The target was Parkinson disease 7 domain-containing protein 1-like.

Target sequence: MTSKPTCLIVASAASAGVSARSFHQCFHLCSSVFNLQTATPGGKPIDFAGVDDSTARWVQEFSVKPYANPAKLESIDGARYQALLIPDCPGALNDLAHSGSLARILSHFISHQSEDLCFSDSSGFNP

Starting nanobody, numbered sequentially along the chain: QVQLVESGGGLVQAGGSLRLSCAASGNIYNIDSMGWYRQTPGSQRELVATIDAEGGKLAGNTNYVDSVKGRFTISGDNAKNTVYLQMSSLKPEDTAVYYCNLKLKTPYHGVRISYWGQGTQVTVSS

All structures and binding outcomes here were computed predictions, not measurements.

The first variant made two replacements in the binder's CDR3 loop, Y108M and I113W. Y108 had rested against the target's S63 and V64, and I113 against its V51 and V59. The variant was predicted to fall far short of the starting design, which served as the reference. No reliable binding arrangement emerged, perhaps because tryptophan was too bulky for the isoleucine's place.

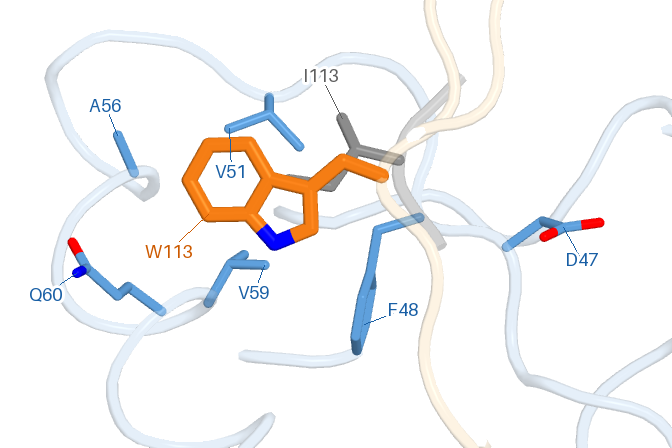
I113W, with the old side chain in gray, the new one in orange, and target residues including V51 and V59 in blue. Here and below, any dashes link polar atoms that lie close in one sampled model; the discussion ignores those that don't recur across predictions.

Carrying Y108L and I113W, at the same two contact points, the binder was expected to be far weaker than the reference. Its placement was again uncertain. The shared tryptophan was the natural suspect, although both variants had also lost Y108.

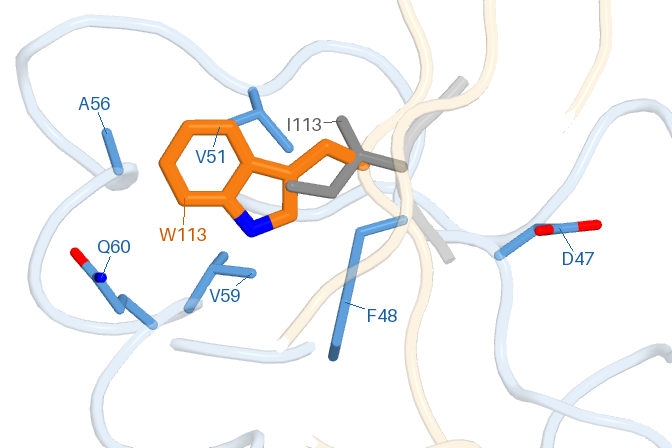
I113W among the target's F48, V51, A56 and V59.

V111M and R112M changed neighboring CDR3 residues. V111 had nestled against the target's F48, F62 and S63. R112 had touched P45, formed a salt bridge with D47, and made backbone hydrogen bonds with I46 and F48. The predicted effect on binding: a large impairment. The complex could not be modeled reliably, and either the lost charge or the longer side chain at 111 could have been responsible.

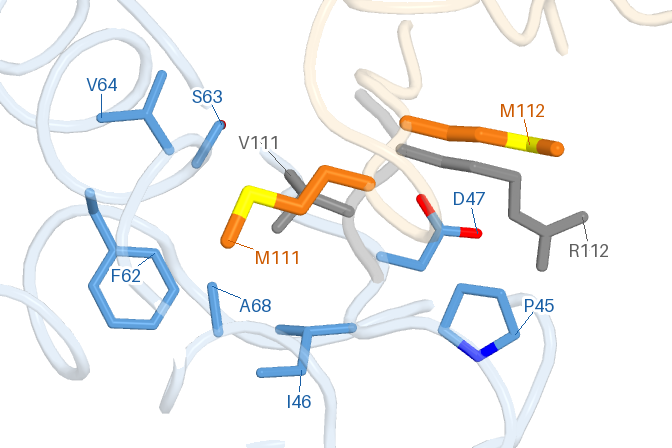
V111M and R112M overlaid on the reference pose, near the target's D47, F62 and S63.

G110M added a side chain to a CDR3 glycine whose backbone had hydrogen-bonded to the target's I46 and N69. This variant was expected to bind on par with the reference and was not kept. Methionine only grazed P45 and I46. Elsewhere, the binder's Y29 and T106 gained contacts with Q60 and S63, while its Q44 and Y108 left L93 and S63, so gains and losses may have canceled.

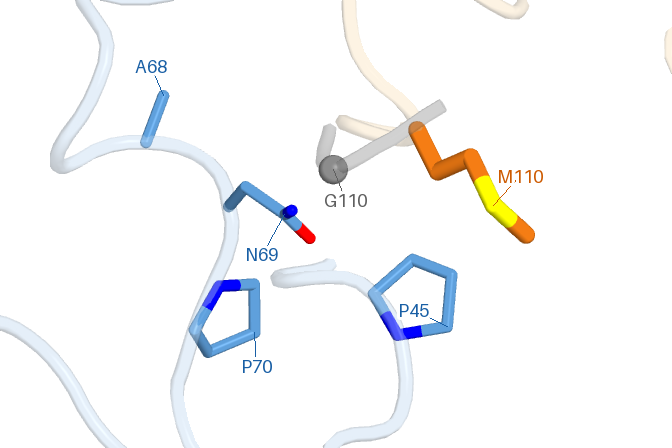
G110M beside the target's P45, A68, N69 and P70.

H109R replaced a CDR3 histidine that had only brushed the target's P45 and N69. Upon this replacement, the modeled complex formed about as readily, and the reference stood. Arginine merely skimmed P45, suggesting that this side chain contributed little.

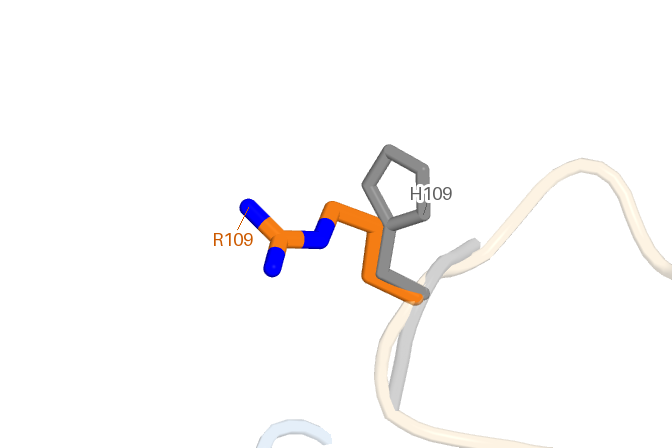
H109R, with no target residue near enough to be drawn.

R112D reversed the charge of the arginine paired with the target's D47. Following this replacement, the binder was predicted to bind far more weakly than the reference. There was no dependable structure to inspect, but a salt bridge had probably given way to repulsion between two aspartates.

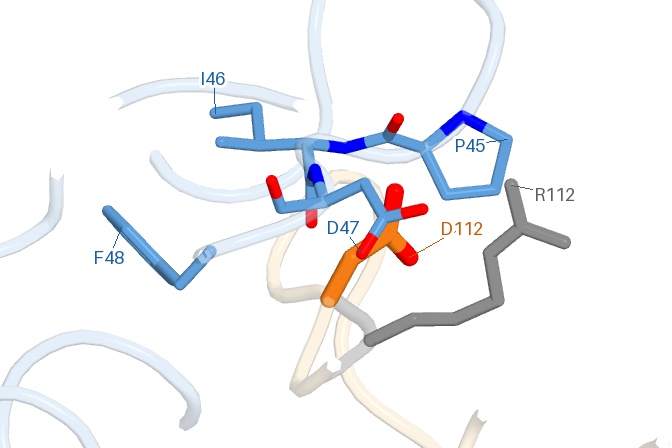
R112D overlaid on the reference pose, beside the target's P45, I46, D47 and F48.

G110E and I113G altered the glycine bonded to the target's I46 and N69 and the isoleucine lying against V51 and V59. In the prediction, this binder greatly underperformed the reference. Its contacts were unresolved. Glycine at 113 would remove hydrophobic packing and loosen the backbone, though the glutamate may also have contributed.

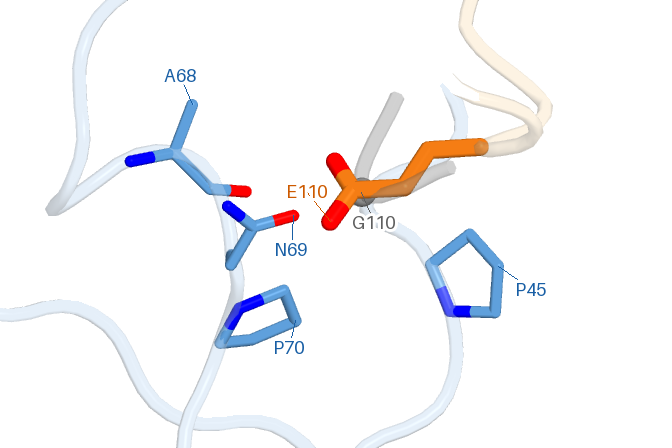
G110E overlaid on the reference pose, near the target's P45, A68, N69 and P70.

Y108R came paired with S114Y. Y108 had leaned on the target's S63 and V64, while S114, also in CDR3, had hydrogen-bonded to D47 and the backbone of F48. Carrying both, the binder was predicted to be weaker than the reference. It could not be placed with certainty. Tyrosine may have crowded the space beside D47, but neither replacement was tested alone.

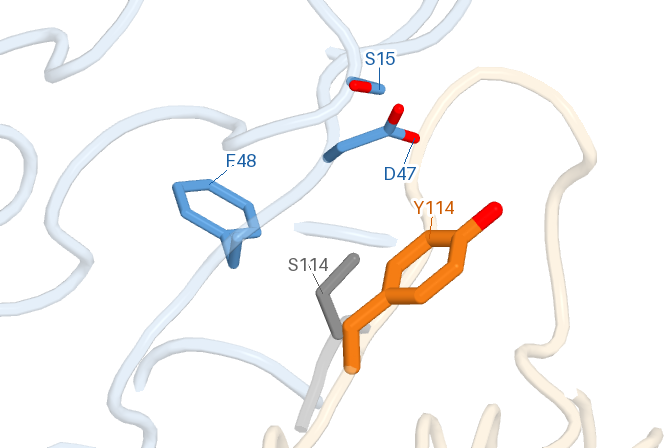
S114Y next to the target's S15, D47 and F48.

V111L and I113Y enlarged two hydrophobic residues, one facing the target's F48, F62 and S63, the other V51 and V59. The computed verdict against the reference: impaired binding. No trustworthy arrangement was found, possibly because one or both sites suited a compact, branched side chain better.

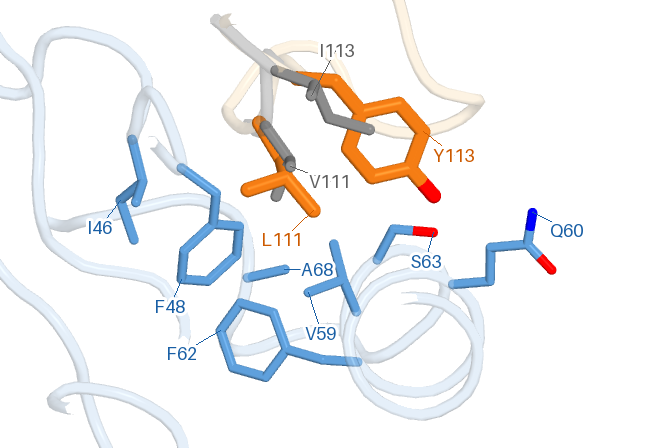
V111L and I113Y among the target's F48, V59, F62 and S63.

G110L returned to the glycine whose backbone met the target's I46 and N69. The variant was expected to roughly match the reference and was set aside. Leucine lay against A68 and N69, and the binder's T106 took over from Y108 at the target's S63. New packing may have offset the lost hydrogen bonds.

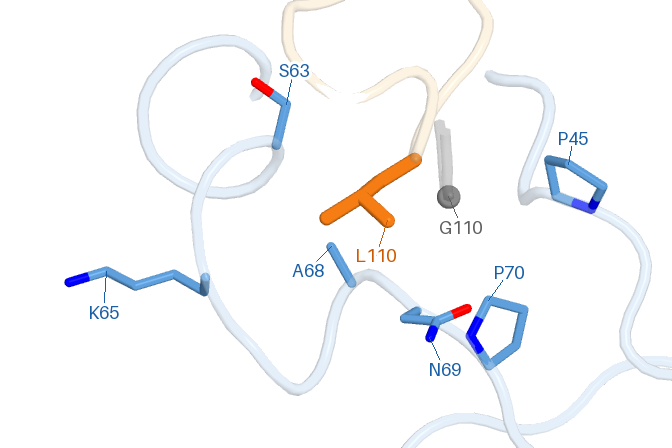
G110L near the target's P45, A68, N69 and P70.

V111A trimmed the valine tucked against the target's F48, F62 and S63. Upon this replacement, the complex was predicted to form less readily than with the reference. Its geometry was uncertain, but alanine was probably too short to fill the space by the two phenylalanines.

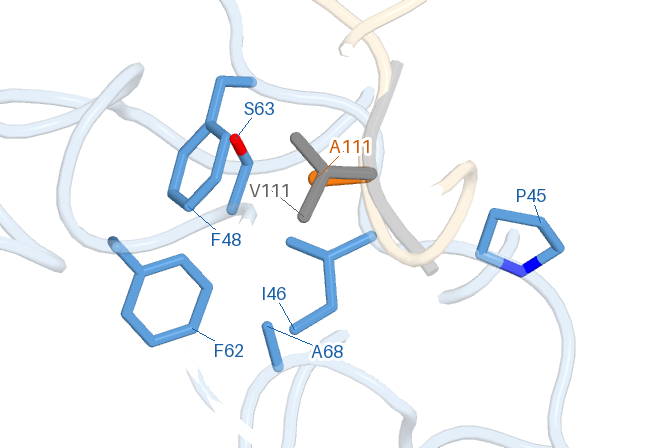
V111A facing the target's F48, F62 and S63.

P107R and G110D changed a CDR3 proline with no lasting target contact and the glycine bonded to the target's I46 and N69. Following these replacements, the binder was predicted to bind more strongly, and it became the reference. D110 rested on P45, while R107 found no steady partner. The binder's Y29 gained a hydrogen bond to Q60, and its T106 and H109 replaced Y108 at S63, while Q44 left L93 and V111 left F62. The loop may have resettled, but the contacts did not clearly explain the gain.

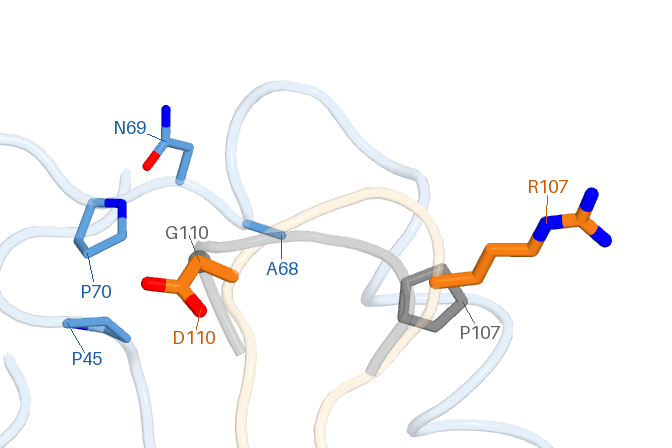
G110D and P107R, with the target's P45, A68, N69 and P70.

Y29K and R112L were made on this new reference. Y29, in CDR1, had hydrogen-bonded to the target's Q60, and R112 had lain against D47 while pairing with the backbone of I46 and F48. The modeled binder fell far below the reference. No clear binding mode appeared. Losing the positive charge near D47 would fit the earlier results at 112, though Y29K could have added to the damage.

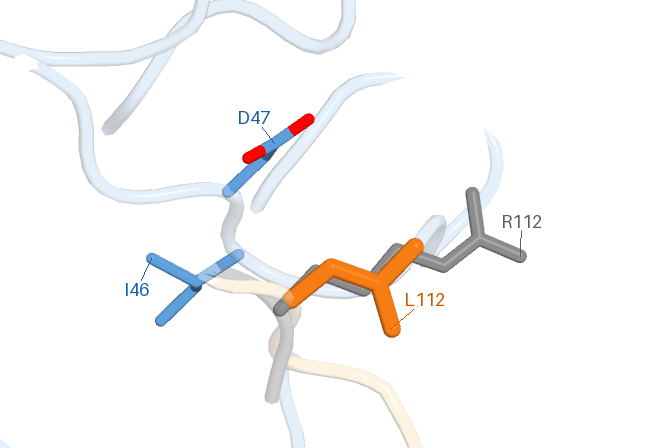
R112L overlaid on the reference pose, beside the target's I46 and D47.

T106N and Y115H replaced two CDR3 residues, the first resting on the target's S63 and the second just reaching V51. Carrying them, the binder was expected to be weaker than the reference. Its position was uncertain, and the modest original contacts offered no clear explanation.

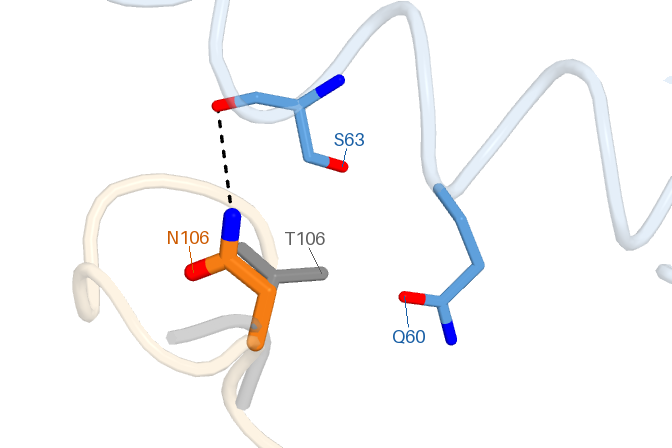
T106N near the target's Q60 and S63.

S114L exchanged the serine that hydrogen-bonded to the target's D47 and F48 for a nonpolar residue. The predicted effect on binding: an improvement, making this the reference. Leucine kept the backbone bond to F48 and pressed against both D47 and F48. The binder's D110 gained a backbone bond to I46 and contacts with N69 and P70, while H109 let go of the target's S63, V64 and K65. The added packing plausibly outweighed the lost hydrogen bonds.

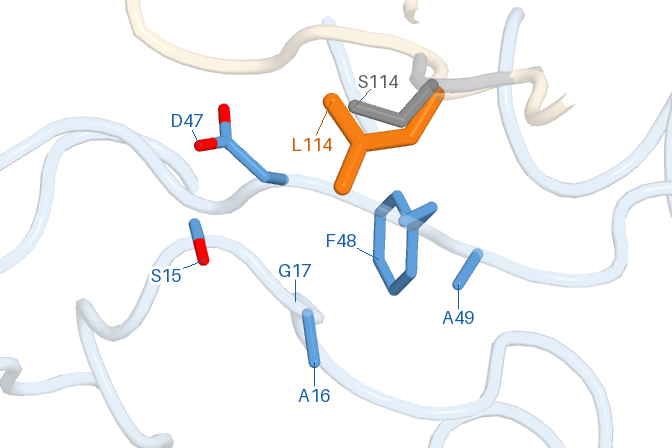
S114L beside the target's A16, D47 and F48.

D110E and L114F enlarged the aspartate touching the target's I46, N69 and P70 and the leucine on D47 and F48. This variant was expected to bind far more weakly than the reference. It yielded no reliable structure. Glutamate at 110 and an aromatic ring at 114 had each appeared in a weaker pair before, so either might have fitted poorly.

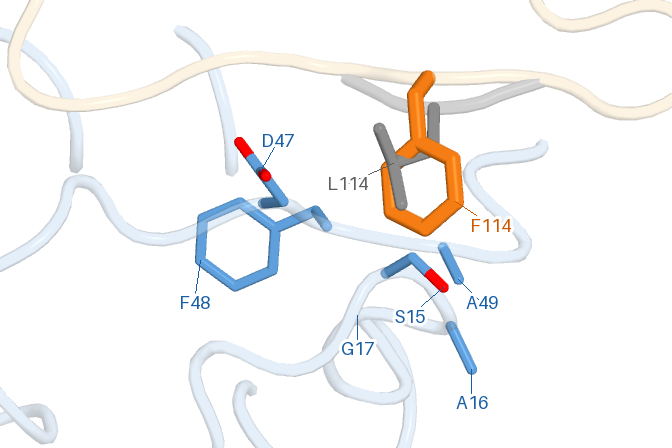
L114F near the target's S15, A16, D47 and F48.

Y108G and D110S shrank the tyrosine that, in this reference, lay on the target's S63 and V64, and the aspartate by I46, N69 and P70. Upon these replacements, the complex was predicted to form far more readily, and both were kept. The G108 backbone hydrogen-bonded to S63, while S110 retained the backbone bond to I46 and added a hydrogen bond to N69. The binder's R107 now touched Q60 and bonded to it through its backbone, as T106 left S63. Smaller residues may have let the loop settle closer, though neither could be credited alone.

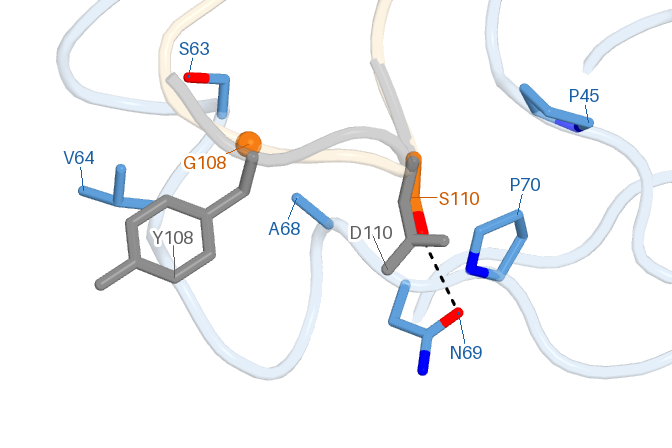
D110S and Y108G with the target's S63, V64, N69 and P70.

That variant was the best overall, with predicted binding far stronger than the starting design's. It carried P107R, Y108G, G110S and S114L.

Final sequence: QVQLVESGGGLVQAGGSLRLSCAASGNIYNIDSMGWYRQTPGSQRELVATIDAEGGKLAGNTNYVDSVKGRFTISGDNAKNTVYLQMSSLKPEDTAVYYCNLKLKTRGHSVRILYWGQGTQVTVSS

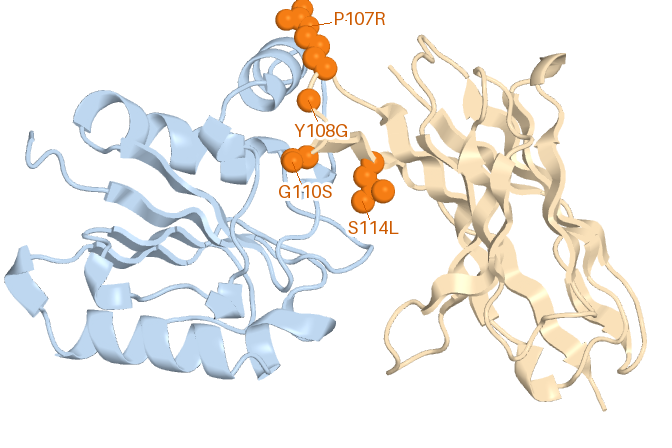
The whole final complex, with the target in pale blue, the binder in pale orange, and side chains that differ from the start as orange spheres.

The predictions favored a binder whose CDR3 ran alongside the target's I46 to F48 strand, held by backbone hydrogen bonds from positions 110, 112 and 114. Positive charge suited the target's D47, which formed salt bridges with the binder's R112 and K103. Compact, branched hydrophobic residues suited the adjacent surfaces: valine at 111 against F48 and F62, isoleucine at 113 against V51 and V59, and leucine at 114 against A16 and D47. The binder's framework added support, with Y37 and W116 on S15 and Q44 on N94.

Near the target's Q60, S63 and N69, the predictions favored arginine at 107, glycine at 108 and a small polar residue at 110, as a combination. They argued most directly against a negative charge at 112 and against shrinking 111. On the less certain evidence of paired replacements, they also disfavored nonpolar residues at 112, larger ones at 111, aromatic rings at 113 or 114, glycine at 113 and glutamate at 110.